The starting design is a 63-residue minibinder that lays two helices against a cell wall hydrolase SleB domain-containing protein from Alphaproteobacteria.

Target: MTRPLLVPEPHRAPSLPADSGQDTLARAIWAHGHGRGVRAMEALAAMALNARHGQPGRSLVQVVRDPMLFAAWGPDDPRHGPMLAVDGGDLSFAAAHRIARRAIAGLDLIVAGANRFLDDADPVPAWAVGLTPVAVLAGFSFYRV

Starting design: MSEEKRIYKQKRKIQTEKDIKRGEAALEKAKKDPKATPKEIQFLEDIIEFLKNTLAELKEILA

On the binder's first helix, R12 lies against target R101, T16 and D19 make polar contacts with target R98, and R22 reaches the target loop at G88 and G89. On the second, F43, I47, F50 and L51 rest on the target surface, while E57 forms a salt bridge with target R102. All structures and effects on binding here are computed, so they are plausible estimates and not measurements. Each mutant is made from, and compared with, the best design so far, called the working design.

## L51→Y

Q: What happens when binder L51, on the second helix, becomes tyrosine?

A: Predicted affinity decreases sharply. Leucine rests against target R98, whereas the tyrosine mutant has no reliable placement on the target. The larger ring or its polar hydroxyl may be hard to accommodate.

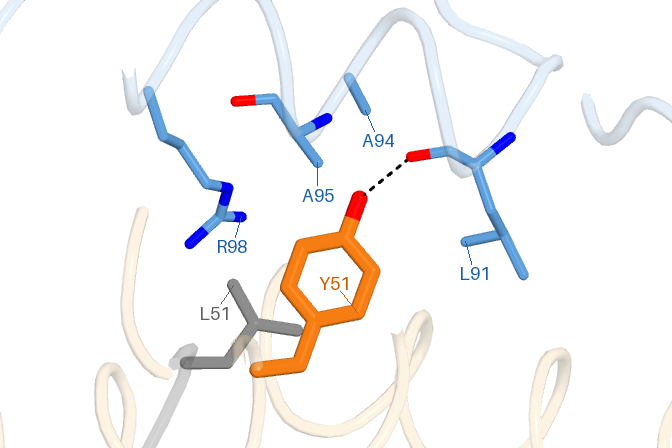
L51→Y near target L91, A94, A95 and R98, with the old side chain gray, the new one orange and target residues blue. Throughout, dashed lines are the polar contacts of just the one model drawn; the text goes by what most predictions agree on, which may be fewer bonds.

## G23→S

Q: How does serine fare in place of G23 on the binder's first helix?

A: It is predicted to be very damaging. Glycine only grazes target L91, and with serine no convincing complex emerges. There may be too little room for a side chain here.

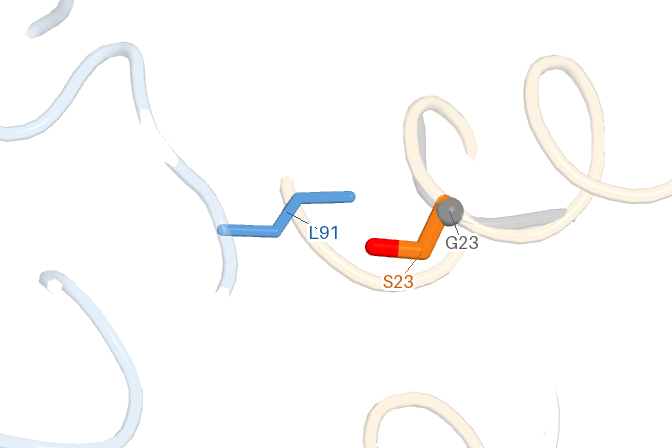
G23→S beside target L91, with the mutant overlaid on the earlier pose.

## F50→A

Q: What follows from trimming binder F50 to alanine?

A: A large predicted loss follows. The ring sits against target V38, A95, R98 and I99, and without it the binder's position becomes uncertain. A methyl group probably covers too little of this mostly nonpolar patch.

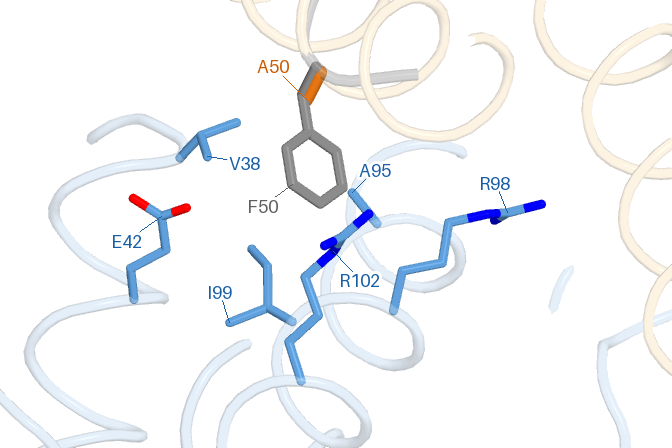
F50→A overlaid on the earlier pose, near target V38, A95, R98 and I99.

## L44→F

Q: What does phenylalanine do at position 44 of the binder's second helix?

A: It is predicted to destabilize the complex. Leucine has no consistent contact with the target, and phenylalanine only brushes target L6 and L91. These faint contacts do not explain the loss.

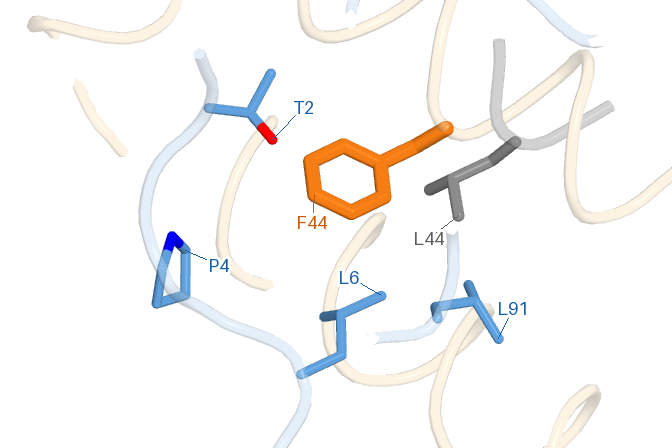
L44→F with target T2, P4, L6 and L91.

## R22→K

Q: How does lysine compare with the binder's R22?

A: Predicted affinity is much lower. Arginine hydrogen-bonds to the backbone of target G88 and G89 and leans on G89 and L91, while the lysine mutant cannot be placed reliably. Both are positive, so arginine's flat tip, with its several hydrogen-bond donors, likely matters more than charge alone.

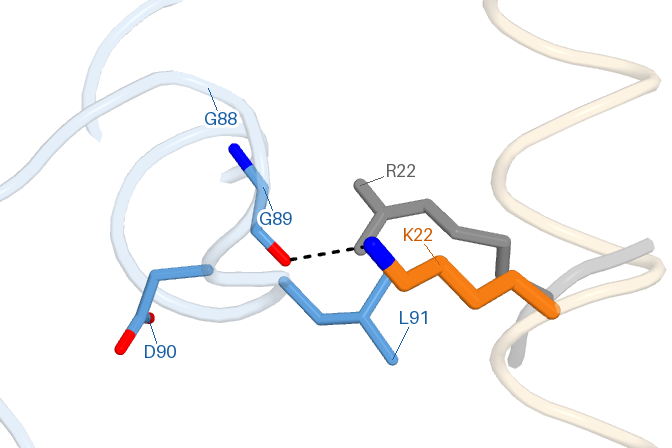
R22→K beside target G88, G89, D90 and L91.

## F43→S

Q: What if F43, on the binder's second helix, becomes serine?

A: Predicted affinity increases, and S43 enters the working design. Phenylalanine contacts target H34, G35, G37 and S92, whereas serine keeps only G35. A small polar residue may sit more comfortably against this glycine-rich stretch, even though it touches less of it.

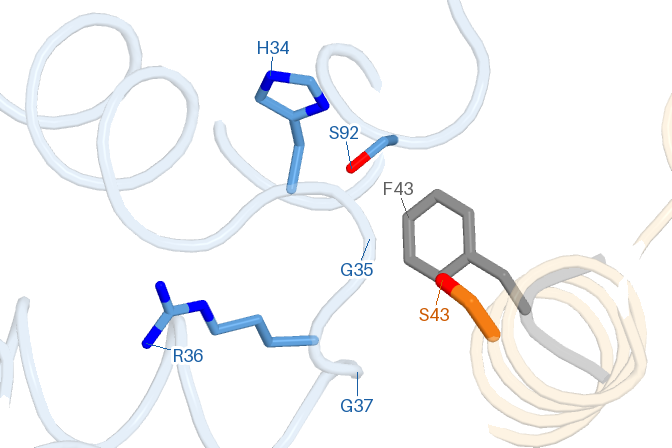
F43→S with target H34, G35, G37 and S92.

## R22→P

Q: What is the effect of proline in place of binder R22?

A: It is predicted to destabilize the complex severely, and no dependable binding arrangement remains. Proline cannot supply arginine's hydrogen bonds to target G88 and G89, and it may also distort the first helix.

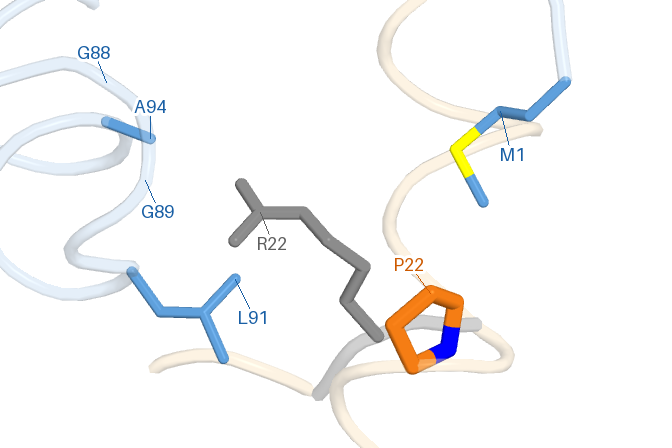
R22→P superimposed on the earlier pose, near target G88, G89 and L91.

## L51→F

Q: How does the design respond when binder L51 becomes phenylalanine?

A: The replacement is predicted to be advantageous and is carried forward. Leucine meets only target R98, but phenylalanine also reaches L91, A94 and A95, plausibly burying more nonpolar surface. The contrast with tyrosine suggests that the hydroxyl is unwelcome, although that mutant also differs by having F43.

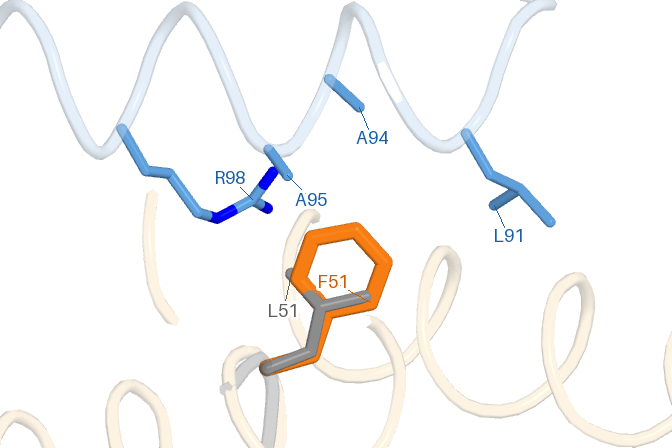
L51→F against target L91, A94, A95 and R98.

## F50→V

Q: What comes of replacing binder F50 with valine?

A: The result is a predicted gain, and V50 joins the working design. Valine keeps the contacts with target V38, A95, R98 and I99, while the binder shifts and its T54 settles against target R98. Valine may cover the patch better than alanine while allowing a closer fit than phenylalanine, though the alanine mutant lacks S43 and F51.

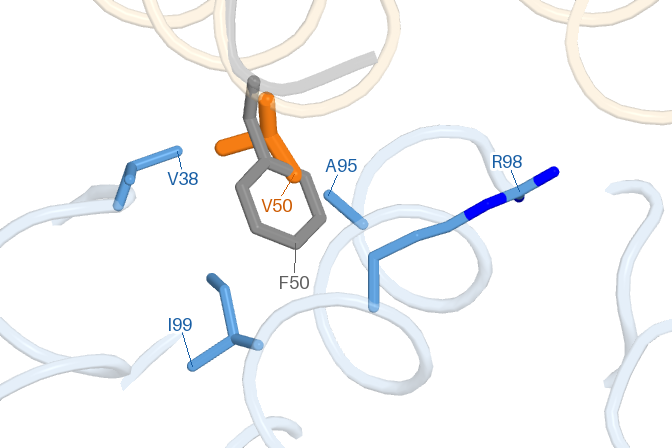
F50→V near target V38, A95, R98 and I99, with the old binder overlaid on the new pose.

## R12→M

Q: What happens when R12, on the binder's first helix, becomes methionine?

A: Predicted affinity is about the same, so R12 stays. Arginine lies close to the like charge of target R101. Methionine contacts both R101 and L16 of the target, and binder E57 gains a salt bridge with R101. These changes look favorable, so the contacts leave the neutral outcome unexplained.

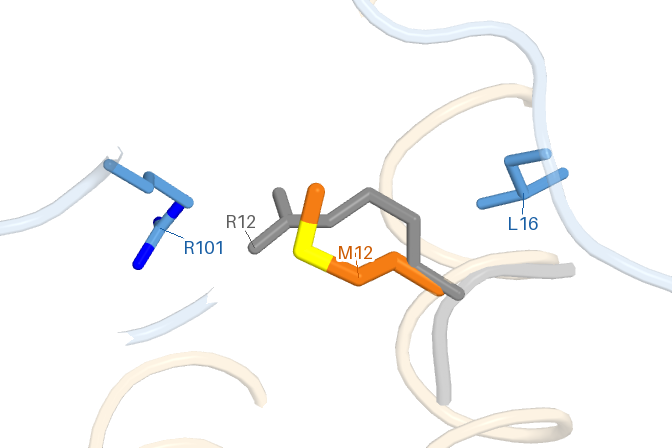
R12→M with target L16 and R101.

## I47→S

Q: How does serine fare at position 47 of the binder's second helix?

A: It brings a large predicted loss. Isoleucine nestles against target L91, S92 and A95, and the serine mutant finds no well-defined position. A short polar side chain probably leaves a gap in the nonpolar center of the interface.

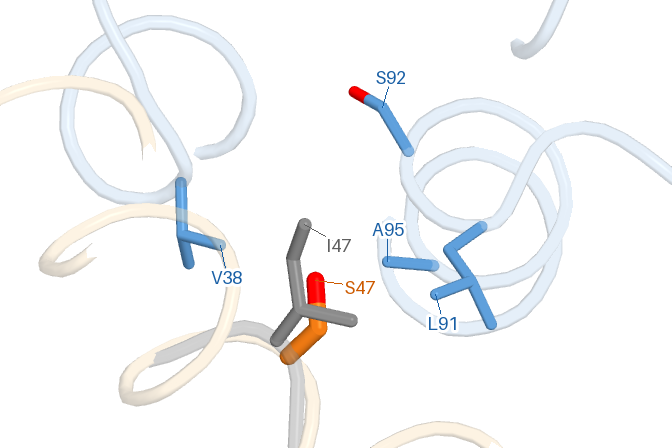
I47→S overlaid on the earlier pose, near target V38, L91, S92 and A95.

## G23→L

Q: What if binder G23 becomes leucine?

A: Predicted affinity is far lower. Glycine lies just within reach of target L91, and leucine leaves the docking uncertain. Since polar serine and nonpolar leucine both fare poorly, crowding is a likelier cause than polarity.

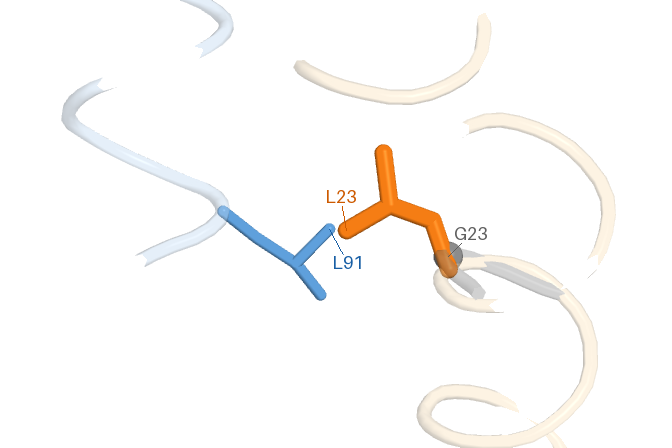
G23→L beside target L91, superimposed on the earlier pose.

## L44→W

Q: What does tryptophan do in place of binder L44?

A: It is predicted to be tolerated, without a clear gain, and L44 is retained. Leucine now skims target L91, and tryptophan makes fuller contact with it. Extra bulk at this edge of the interface seems to offer little.

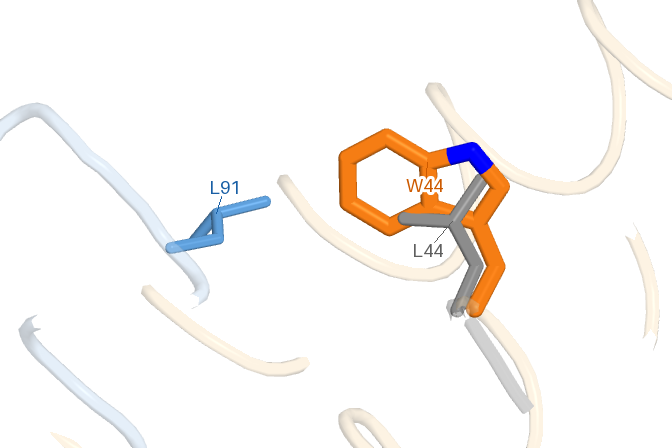
L44→W next to target L91.

## E49→Q

Q: What follows when E49, on the binder's second helix, becomes glutamine?

A: Predicted affinity is essentially unchanged, and E49 stays. Glutamate has a glancing contact with target R39, which neutral glutamine does not maintain. The opposite charges apparently contribute little at such a loose contact.

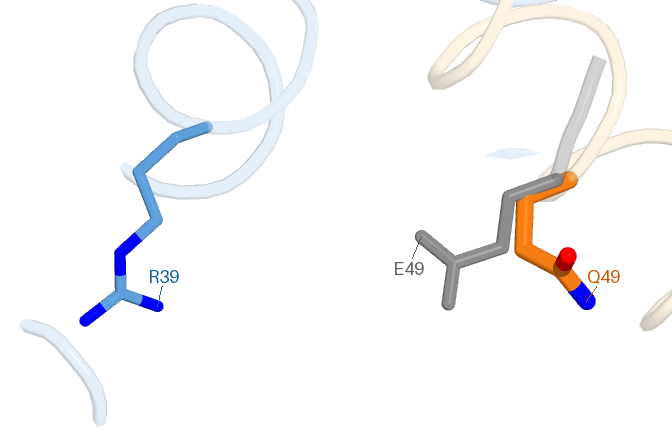
E49→Q near target R39.

## F51→M

Q: How does methionine compare with the binder's F51?

A: It is predicted to be highly damaging. Phenylalanine spans target L91, A94, A95 and R98, while methionine yields no trustworthy model of the complex. Both are nonpolar, so the working design may depend on the ring's broad, rigid shape.

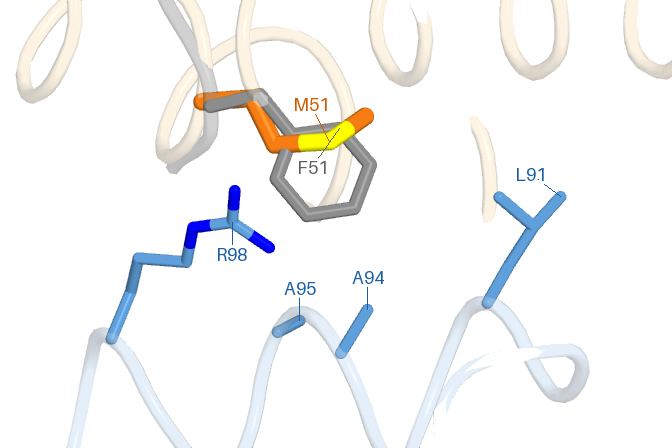
F51→M overlaid on the earlier pose, with target L91, A94, A95 and R98.

## A26→S

Q: What is the effect of serine in place of A26 on the binder's first helix?

A: The replacement is predicted to be neutral and is not adopted. Both residues make only light contact with target L91, so the added hydroxyl probably has little to disturb or to gain.

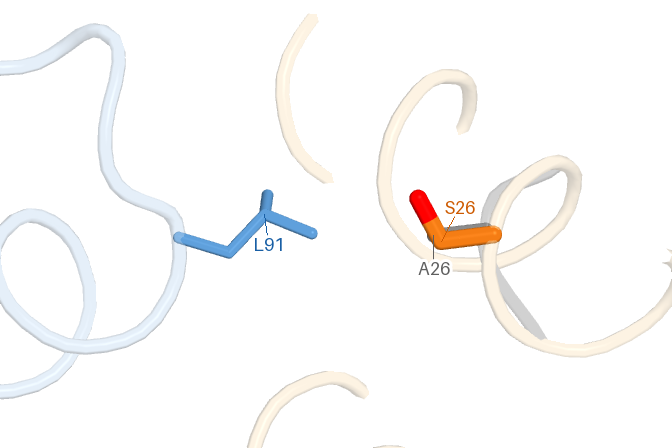
A26→S beside target L91.

## I47→F

Q: What happens when binder I47 becomes phenylalanine?

A: Predicted affinity decreases steeply. Isoleucine fits against target L91, S92 and A95, but with the ring the binder has no clear place to sit. Together with the serine mutant, this suggests that the site needs a nonpolar side chain of the proper size and shape.

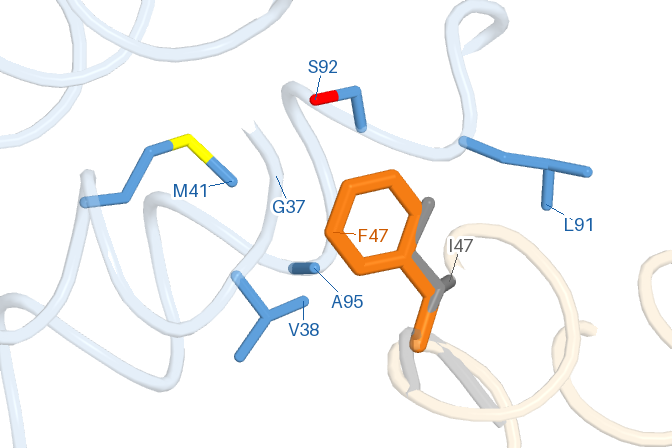
I47→F superimposed on the earlier pose, near target V38, L91, S92 and A95.

## The resulting design

The best design overall carries F43→S, F50→V and L51→F. Its predicted affinity is much higher than that of the starting design, and its interface is modelled with confidence.

Final design: MSEEKRIYKQKRKIQTEKDIKRGEAALEKAKKDPKATPKEIQSLEDIIEVFKNTLAELKEILA

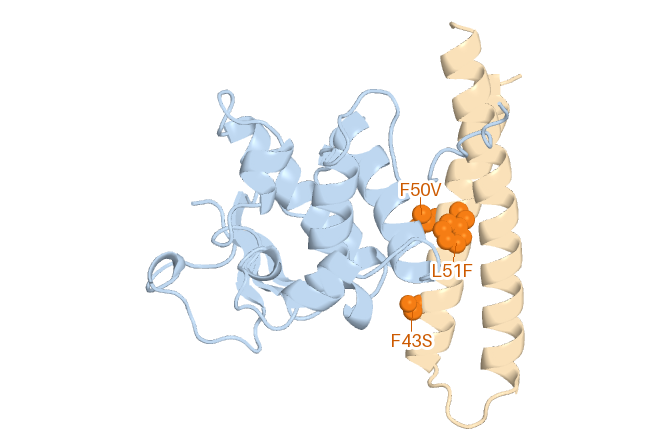
The whole final complex, with the target pale blue, the binder pale orange and the side chains that differ from the start as orange spheres.

## What the target wants

The predictions favor a closely fitted nonpolar core at binder positions 47, 50 and 51, lying on the target helix that carries L91, A95, R98 and I99, with target V38 alongside. Position 47 prefers isoleucine to either serine or phenylalanine. Position 50 does best with compact, branched valine and poorly with alanine. Position 51 does best with phenylalanine, and neither tyrosine nor methionine appears to suit it.

Around this core, the predictions favor arginine at binder position 22, where it hydrogen-bonds to the backbone of target G88 and G89. Binder T16 and D19 hold target R98 through a hydrogen bond and a salt bridge, and binder E57 pairs with target R102, although no mutant tests these three positions.

Small residues are favored at two binder sites: glycine at 23 and serine at 43. The replacements tried at 12, 26, 44 and 49 bring no predicted gain. The changes to avoid are adding a side chain at 23, giving up R22, putting polar groups in the core, and adding bulk merely to touch more of the target.